Designing a helical minibinder against a Vibrio lipoprotein

A surface of strands and loops poses a chemical problem: greasy side chains lie beside polar ones and exposed backbone, so a binder must cover the former without stranding the latter away from water. Our target, a lipoprotein from Vibrio, offers such a surface, and the binder meets it with two helices. Every structure and binding effect described here is a computational prediction, not a measurement.

Target sequence: MKKIIALTFVTLALAGCGQKEVKKVETPKVKSPICDSTANMPGGWQATEVTPDIHQALKLVMSHMDTSSKLAGIVSVHSQVVNGINYAIEYRLSDNTVWHVIVYRSLKGEYAISQPPQPGPICQ

Starting binder: SAEQEARDEEEARRLAEEARELQAELAELFAEFRRLKRARDAGEGSPEEVAESERRLREHKERFQGRQRKLFAFMEEVRARQ

The two are predicted to dock like this:
């Protein structure tokens, strides 16, 4: 019984198919904690509950989006205290795309988009 | 009334300032933790330094979150009165 088979096995195993296969397509379902280094994102961003402020913020956001899709869900919310509150909101549209935006809420309850809507989750 | 609105706005501003001070301190502690963690991952520094830095970070985060909750509760109370 010769060892020729063992040598052939080694060399044949390298015949140009050594690439790691991507086993499955990445689903657009997110939701590991975004920026989950204990402080989430620099600047003291904290995960927060969906509140009436968030619904008002998203009403403004949707009025500025150039799309026929509608808001279908809220994926995550983070807040940061400034002279007011910055809300970082991940949301899903009816076409099943995920987007994120930053909306400023003044202390008096006025809203402005501070970072325009961008596709994808906040943290990659 | 206009006088009540002015007092509410001033109180919200004061609570926001206090929260921002803690938030800035938290950012500094986080930067230090990241630096110590990187050094430890590179085989330098001590595990005790990282653990202490992490403890300070956790304690300060709780203080910041407490102040942030006070600010949010106050803003919600004001909105509900209007």
């Amino acid at each position: 019984m010769k060892k020729i088979i063992a040598l052939t096995f080694v060399t044949l195993a390298l015949a140009g198919c050594g690439q790691k296969e991507v086993k499955k397509v990445e689903t657009p379902k997110v939701k590991s904690p975004i920026c989950d280094s204990t402080a989430n994102m620099p600047g003291g961003w904290q995960a927060t509950e969906v509140t009436p402020d968030i619904h008002q913020a998203l009403k403004l956001v949707m009025s500025h989006m150039d799309t026929s899709s509608k808001l279908a869900g809220i994926v995550s919310v983070h807040s940061q205290v400034v002279n007011g509150i910055n809300y970082a909101i991940e949301y899903r549209l009816s076409d099943n795309t995920v987007w994120h935006v930053i909306v400023y809420r003044s202390l008096k309850g006025e809203y402005a988009i501070s970072q325009p809507p961008q596709p994808g989750p906040i943290c990659q | 009334s206009a006088e009540q609105e002015a007092r509410d706005e001033e109180e919200a501003r004061r609570l926001a300032e206090e929260a921002r001070e803690l938030q800035a301190e938290l950012a500094e502690l986080f930067a230090e933790f990241r630096r110590l963690k990187r050094a430890r991952d590179a085989g330098e520094g001590s595990p005790e330094e990282v653990a202490e830095s992490e403890r300070r970070l956790r304690e300060h985060k709780e203080r910041f979150q407490g102040r942030q909750r006070k600010l949010f509760a106050f803003m919600e109370e004001v909105r509900a009165r209007q």

All substitutions are in the binder. Each mutant is made from, and compared with, the current lead, which at first is the starting design.

The mutant A12G, K61E, F72L is expected to be a weaker binder. In the lead, A12 on the first helix touches target L107, while on the second K61 grazes target Q46 and F72 rests on target S79 and I85. Smaller side chains might cover less surface, but the mutant cannot be placed reliably, so the cause stays open.

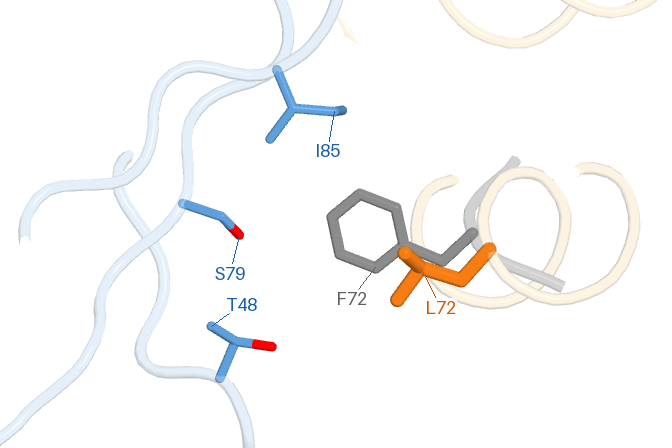
F72L overlaid on the earlier pose near target T48, S79 and I85, with the old side chain gray, the new one orange and target residues blue. Here and below, any dashes link polar atoms that lie close in one sampled model; the text counts only contacts that most of the models share.

With Q23D, predicted affinity decreases. Q23, on the first helix, lies against target G44 and hydrogen-bonds to the backbone of target V81. Aspartate is shorter and lacks the amide donor, so it may be unable to keep that bond. Its own contacts are uncertain here.

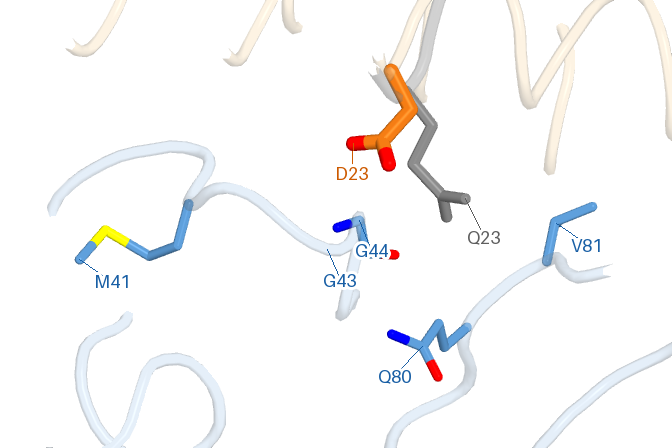
Q23D near target G43, G44 and V81.

The pair L15M and L71H is predicted to bind worse. L15 has no regular partner, whereas L71, on the second helix, covers target V81. Histidine brings polarity to that greasy contact, but without a dependable pose we cannot blame either substitution.

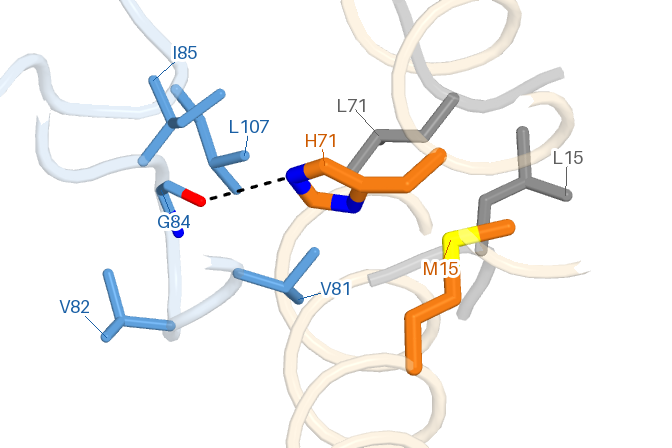
L71H and L15M with target V81, V82, G84, I85 and L107.

Combining R34L, L57F and R79G makes the binder far less likely to bind, by the model. Of the original residues, only R79, late in the second helix, has a steady contact, with target P52. Glycine removes that side chain and may loosen the helix, though no clear complex emerges to support this.

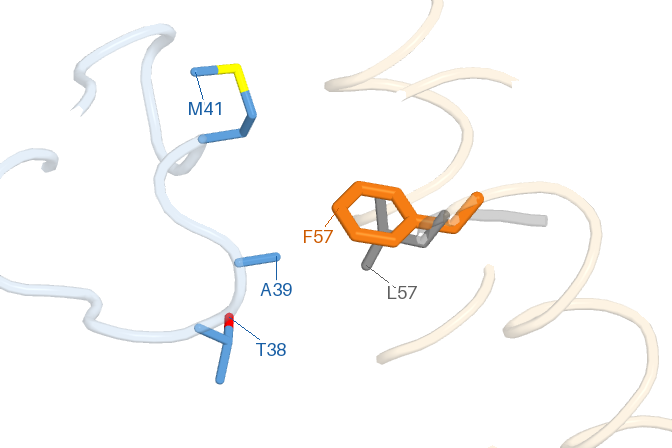
L57F near target T38, A39 and M41.

With Q23E and L71Q, the modelled interface deteriorates sharply. Both original residues engage target V81, Q23 through its backbone and L71 through nonpolar contact. Glutamate lacks glutamine's donor, and glutamine is less greasy than leucine, so both links may suffer. The new arrangement is unresolved.

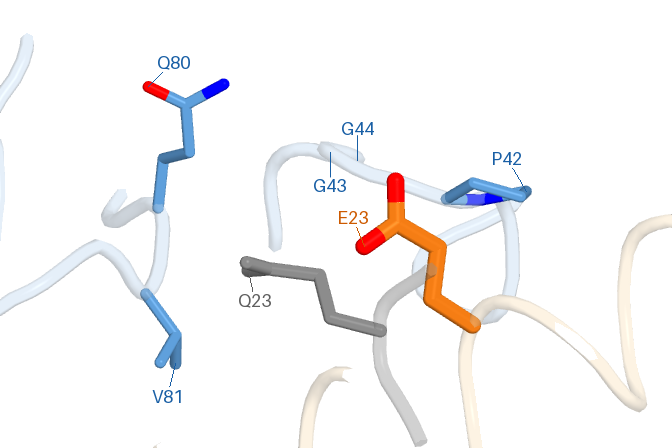
Q23E near target G43, G44 and V81.

The mutant K61Y, R79Y is expected to be a much weaker binder. Aromatic rings replace flexible, positive side chains that brush target Q46 and touch target P52, respectively. The model finds no convincing placement, so contacts cannot explain the loss.

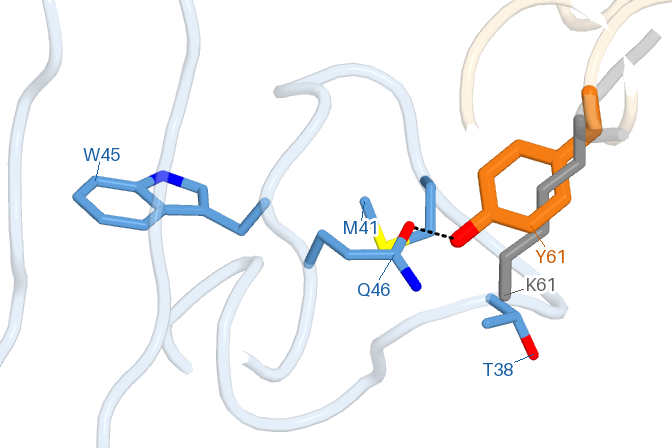
K61Y near target M41, W45 and Q46.

For L57W with R79F, predicted affinity falls steeply. L57 has no stable target contact, R79 again gives up the arginine that meets target P52, and the pose is uncertain. Every mutant replacing R79 has fared much worse, suggesting that arginine matters, although each carries other changes.

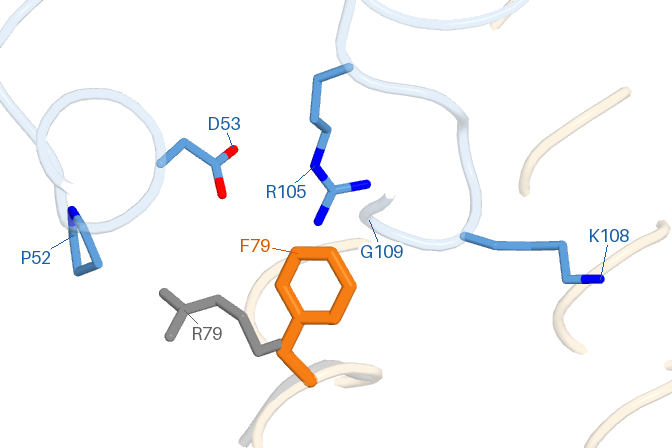
R79F overlaid on the earlier pose near target P52, D53 and R105.

A12G together with Q68H is predicted to bind better. G12 now only skims target L107. On the second helix, H68 keeps glutamine's hydrogen bond to target S79 but loses its contact with target V81. Elsewhere, binder R79 gains a salt bridge to target D53 and a hydrogen bond to target Y111, and binder F72 reaches target Y87. Binder E9 leaves target K108, and binder Q65 loses its bond to target Q46. The new pairings may outweigh these losses, but neither substitution can claim the credit alone. Both enter the current lead.

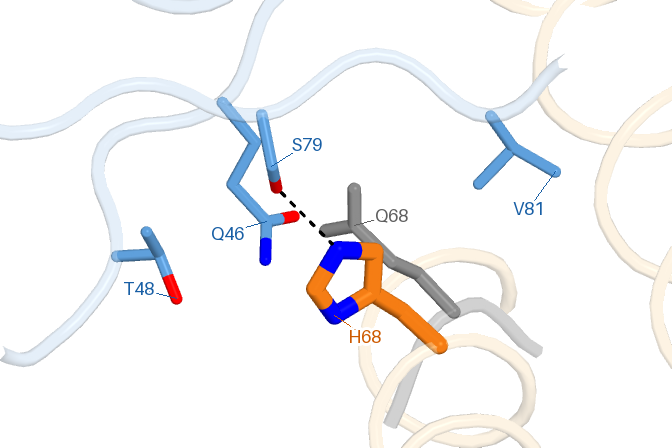
Q68H with target Q46, S79 and V81.

On this background, Q23D leaves predicted affinity about the same. The pose shifts, and aspartate trades the bond to target V81 for bonds to the backbone of target G43 and G44, whose NH groups can suit a carboxylate. Binder A16 and F64 gain contacts, and binder E5 pairs with target K108, but binder R20 loses its hold on target V81 and V82. The exchange appears to balance, and the lead is unchanged.

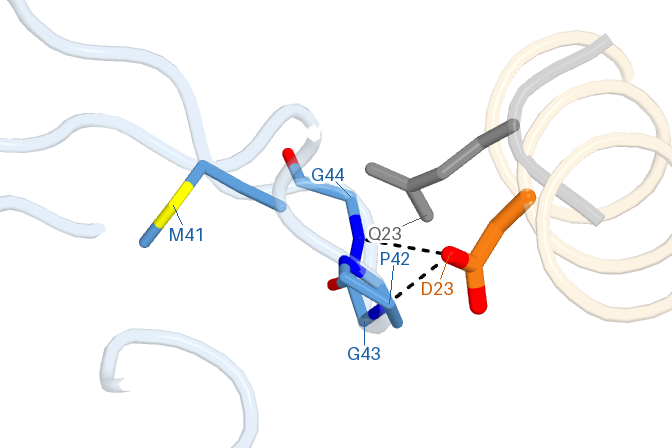
Q23D near target G43 and G44, with the old binder overlaid on the new pose.

When Q23D comes with F30Y and L71H, the modelled interface improves. The pose shifts, D23 again bonds to target G43 and G44, and binder R20 again lets go. On the first helix, Y30 exchanges phenylalanine's contacts with target S37 and P42 for backbone hydrogen bonds at target T38 and A39. H71 still covers target V81 and adds a bond to the backbone of target G84, while binder E9 bonds to target N83. Since Q23D alone is neutral, the gain probably needs one or both new polar rings. All three substitutions are kept. Note that Q23D and L71H both appeared in weaker mutants of the starting design, so context matters.

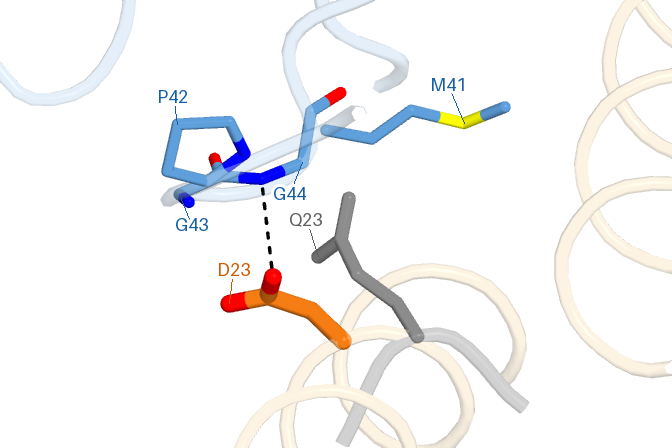
Q23D beside target P42, G43 and G44, with the old binder overlaid on the new pose.

E9L is expected to bind about as well as the current lead. Position 9, early in the first helix, still bonds to target N83, now through backbone, so glutamate seems dispensable. Binder Y30 loses its backbone bonds to target T38 and A39. The substitution is not retained.

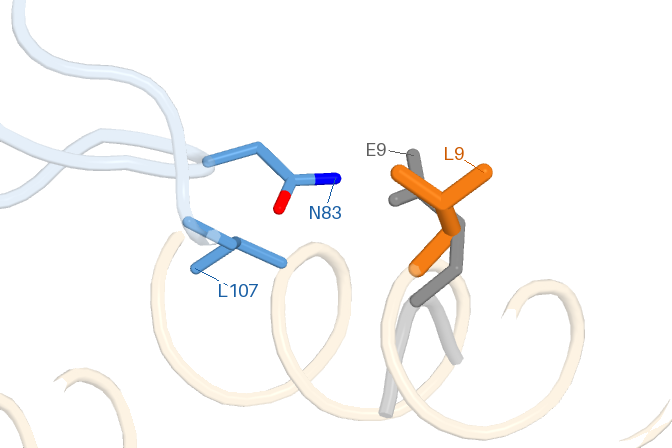
E9L near target N83 and L107.

With R67F, predicted affinity increases. Arginine at this second-helix position has no lasting partner, whereas phenylalanine settles against target V81. Covering more of that valine plausibly explains the gain, which comes even though binder Y30 loses its backbone bonds and binder F72 leaves target I85. F67 joins the current lead.

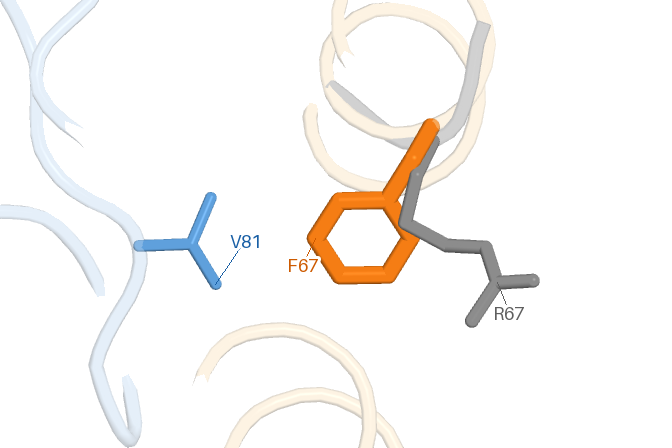
R67F with target V81.

Q65M makes no appreciable difference to the modelled interface. Glutamine, on the second helix, scarcely reaches target Q46, while methionine lies against it. Nonpolar contact with a polar side chain may simply be worth little, and Q65 stays.

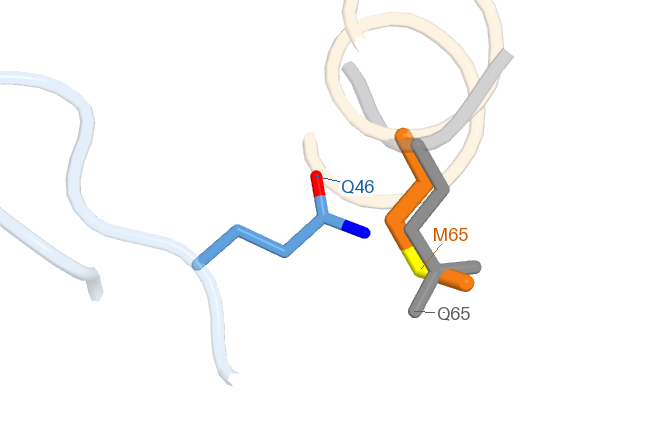
Q65M with target Q46.

The mutant A16Q, Y30K, M75Y is predicted to bind far worse. In the lead, A16 fits against target V82 and N83, Y30 bonds to target T38, and M75 nestles among target G84, I85 and R105. Larger residues at 16 and 75 could crowd these spots, and lysine lacks tyrosine's ring, but no trustworthy pose separates these possibilities.

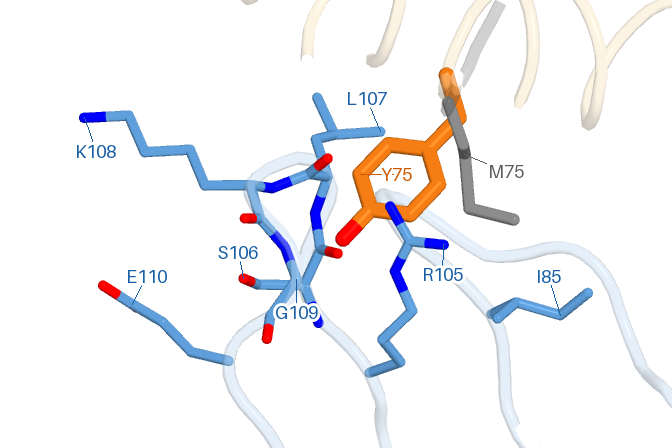
M75Y overlaid on the earlier pose near target I85, R105 and L107.

With R13H, H71I and Q82D, the binder is much less likely to bind, by the model. H13 gains a hydrogen bond to target N83, which arginine only brushes. I71 still touches target V81 but cannot bond to target G84, and D82, at the binder's tail, nearly loses contact with target K108. Binder H68 and F72 regain target S79 and I85, while binder A16 leaves target N83 and binder E76 loses its salt bridge to target R105. The lost polar links may dominate, though no single cause is isolated. The lead stands.

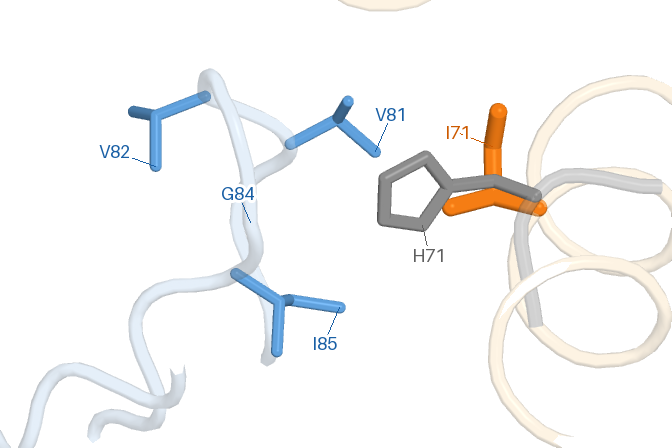
H71I near target V81, G84 and I85.

E9S with G12D brings a large drop in predicted affinity. E9 bonds to target N83, and G12 sits just within reach of target V82, N83 and L107. Because leucine is tolerated at 9, suspicion falls on aspartate's bulk and charge at 12, but the mutant's placement is too doubtful to confirm this.

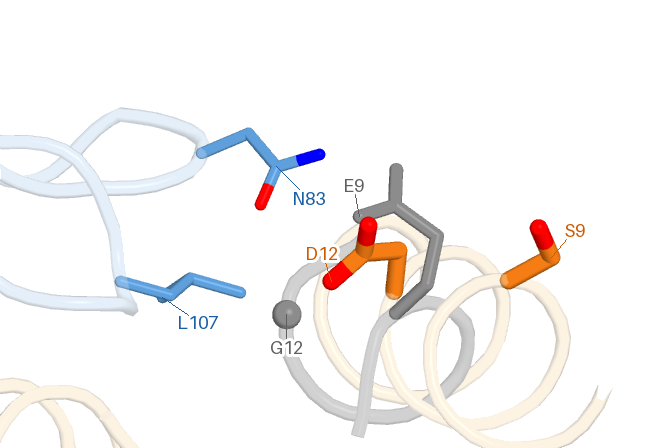
G12D and E9S overlaid on the earlier pose near target N83 and L107.

The best design overall carries A12G, Q23D, F30Y, R67F, Q68H and L71H. It is expected to be a far stronger binder than the start, and its interface is modelled with confidence.

Final binder: SAEQEARDEEEGRRLAEEARELDAELAELYAEFRRLKRARDAGEGSPEEVAESERRLREHKERFQGFHRKHFAFMEEVRARQ

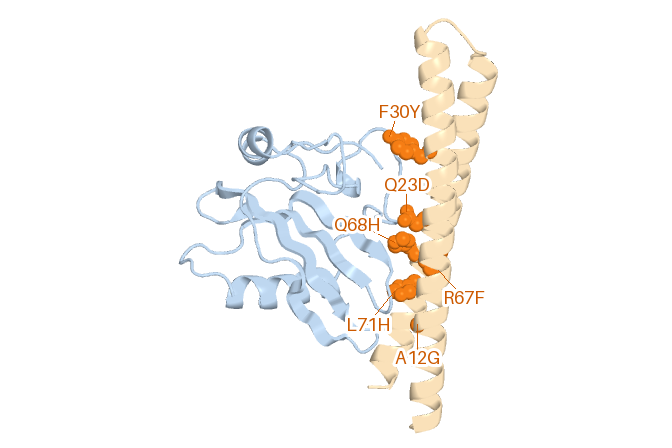
The whole final complex, with the target pale blue, the binder pale orange and side chains that differ from the start as orange spheres.

What does this target want? The predictions favor covering target V81, here with binder A19, F67, H68 and H71. Phenylalanine at 67 is the only substitution that helps when made alone. Nonpolar contact continues through binder M75 on target I85, and binder F74 and V78 on target L107.

Around this patch, the predictions favor matched polar groups: aspartate at binder position 23 for the backbone of target G43 and G44, tyrosine at 30 for target T38, and histidine at 71 for the backbone of target G84. Binder R79 and E76 supply opposite charges for target D53 and R105, respectively, while positions 9 and 65 show some tolerance. On the more tentative evidence of combined substitutions, the predictions favor keeping binder positions 12 and 16 small, and avoiding a bulky ring at 75, the loss of arginine at 79, or a side chain at 71 that cannot both cover the valine and bond to the nearby backbone.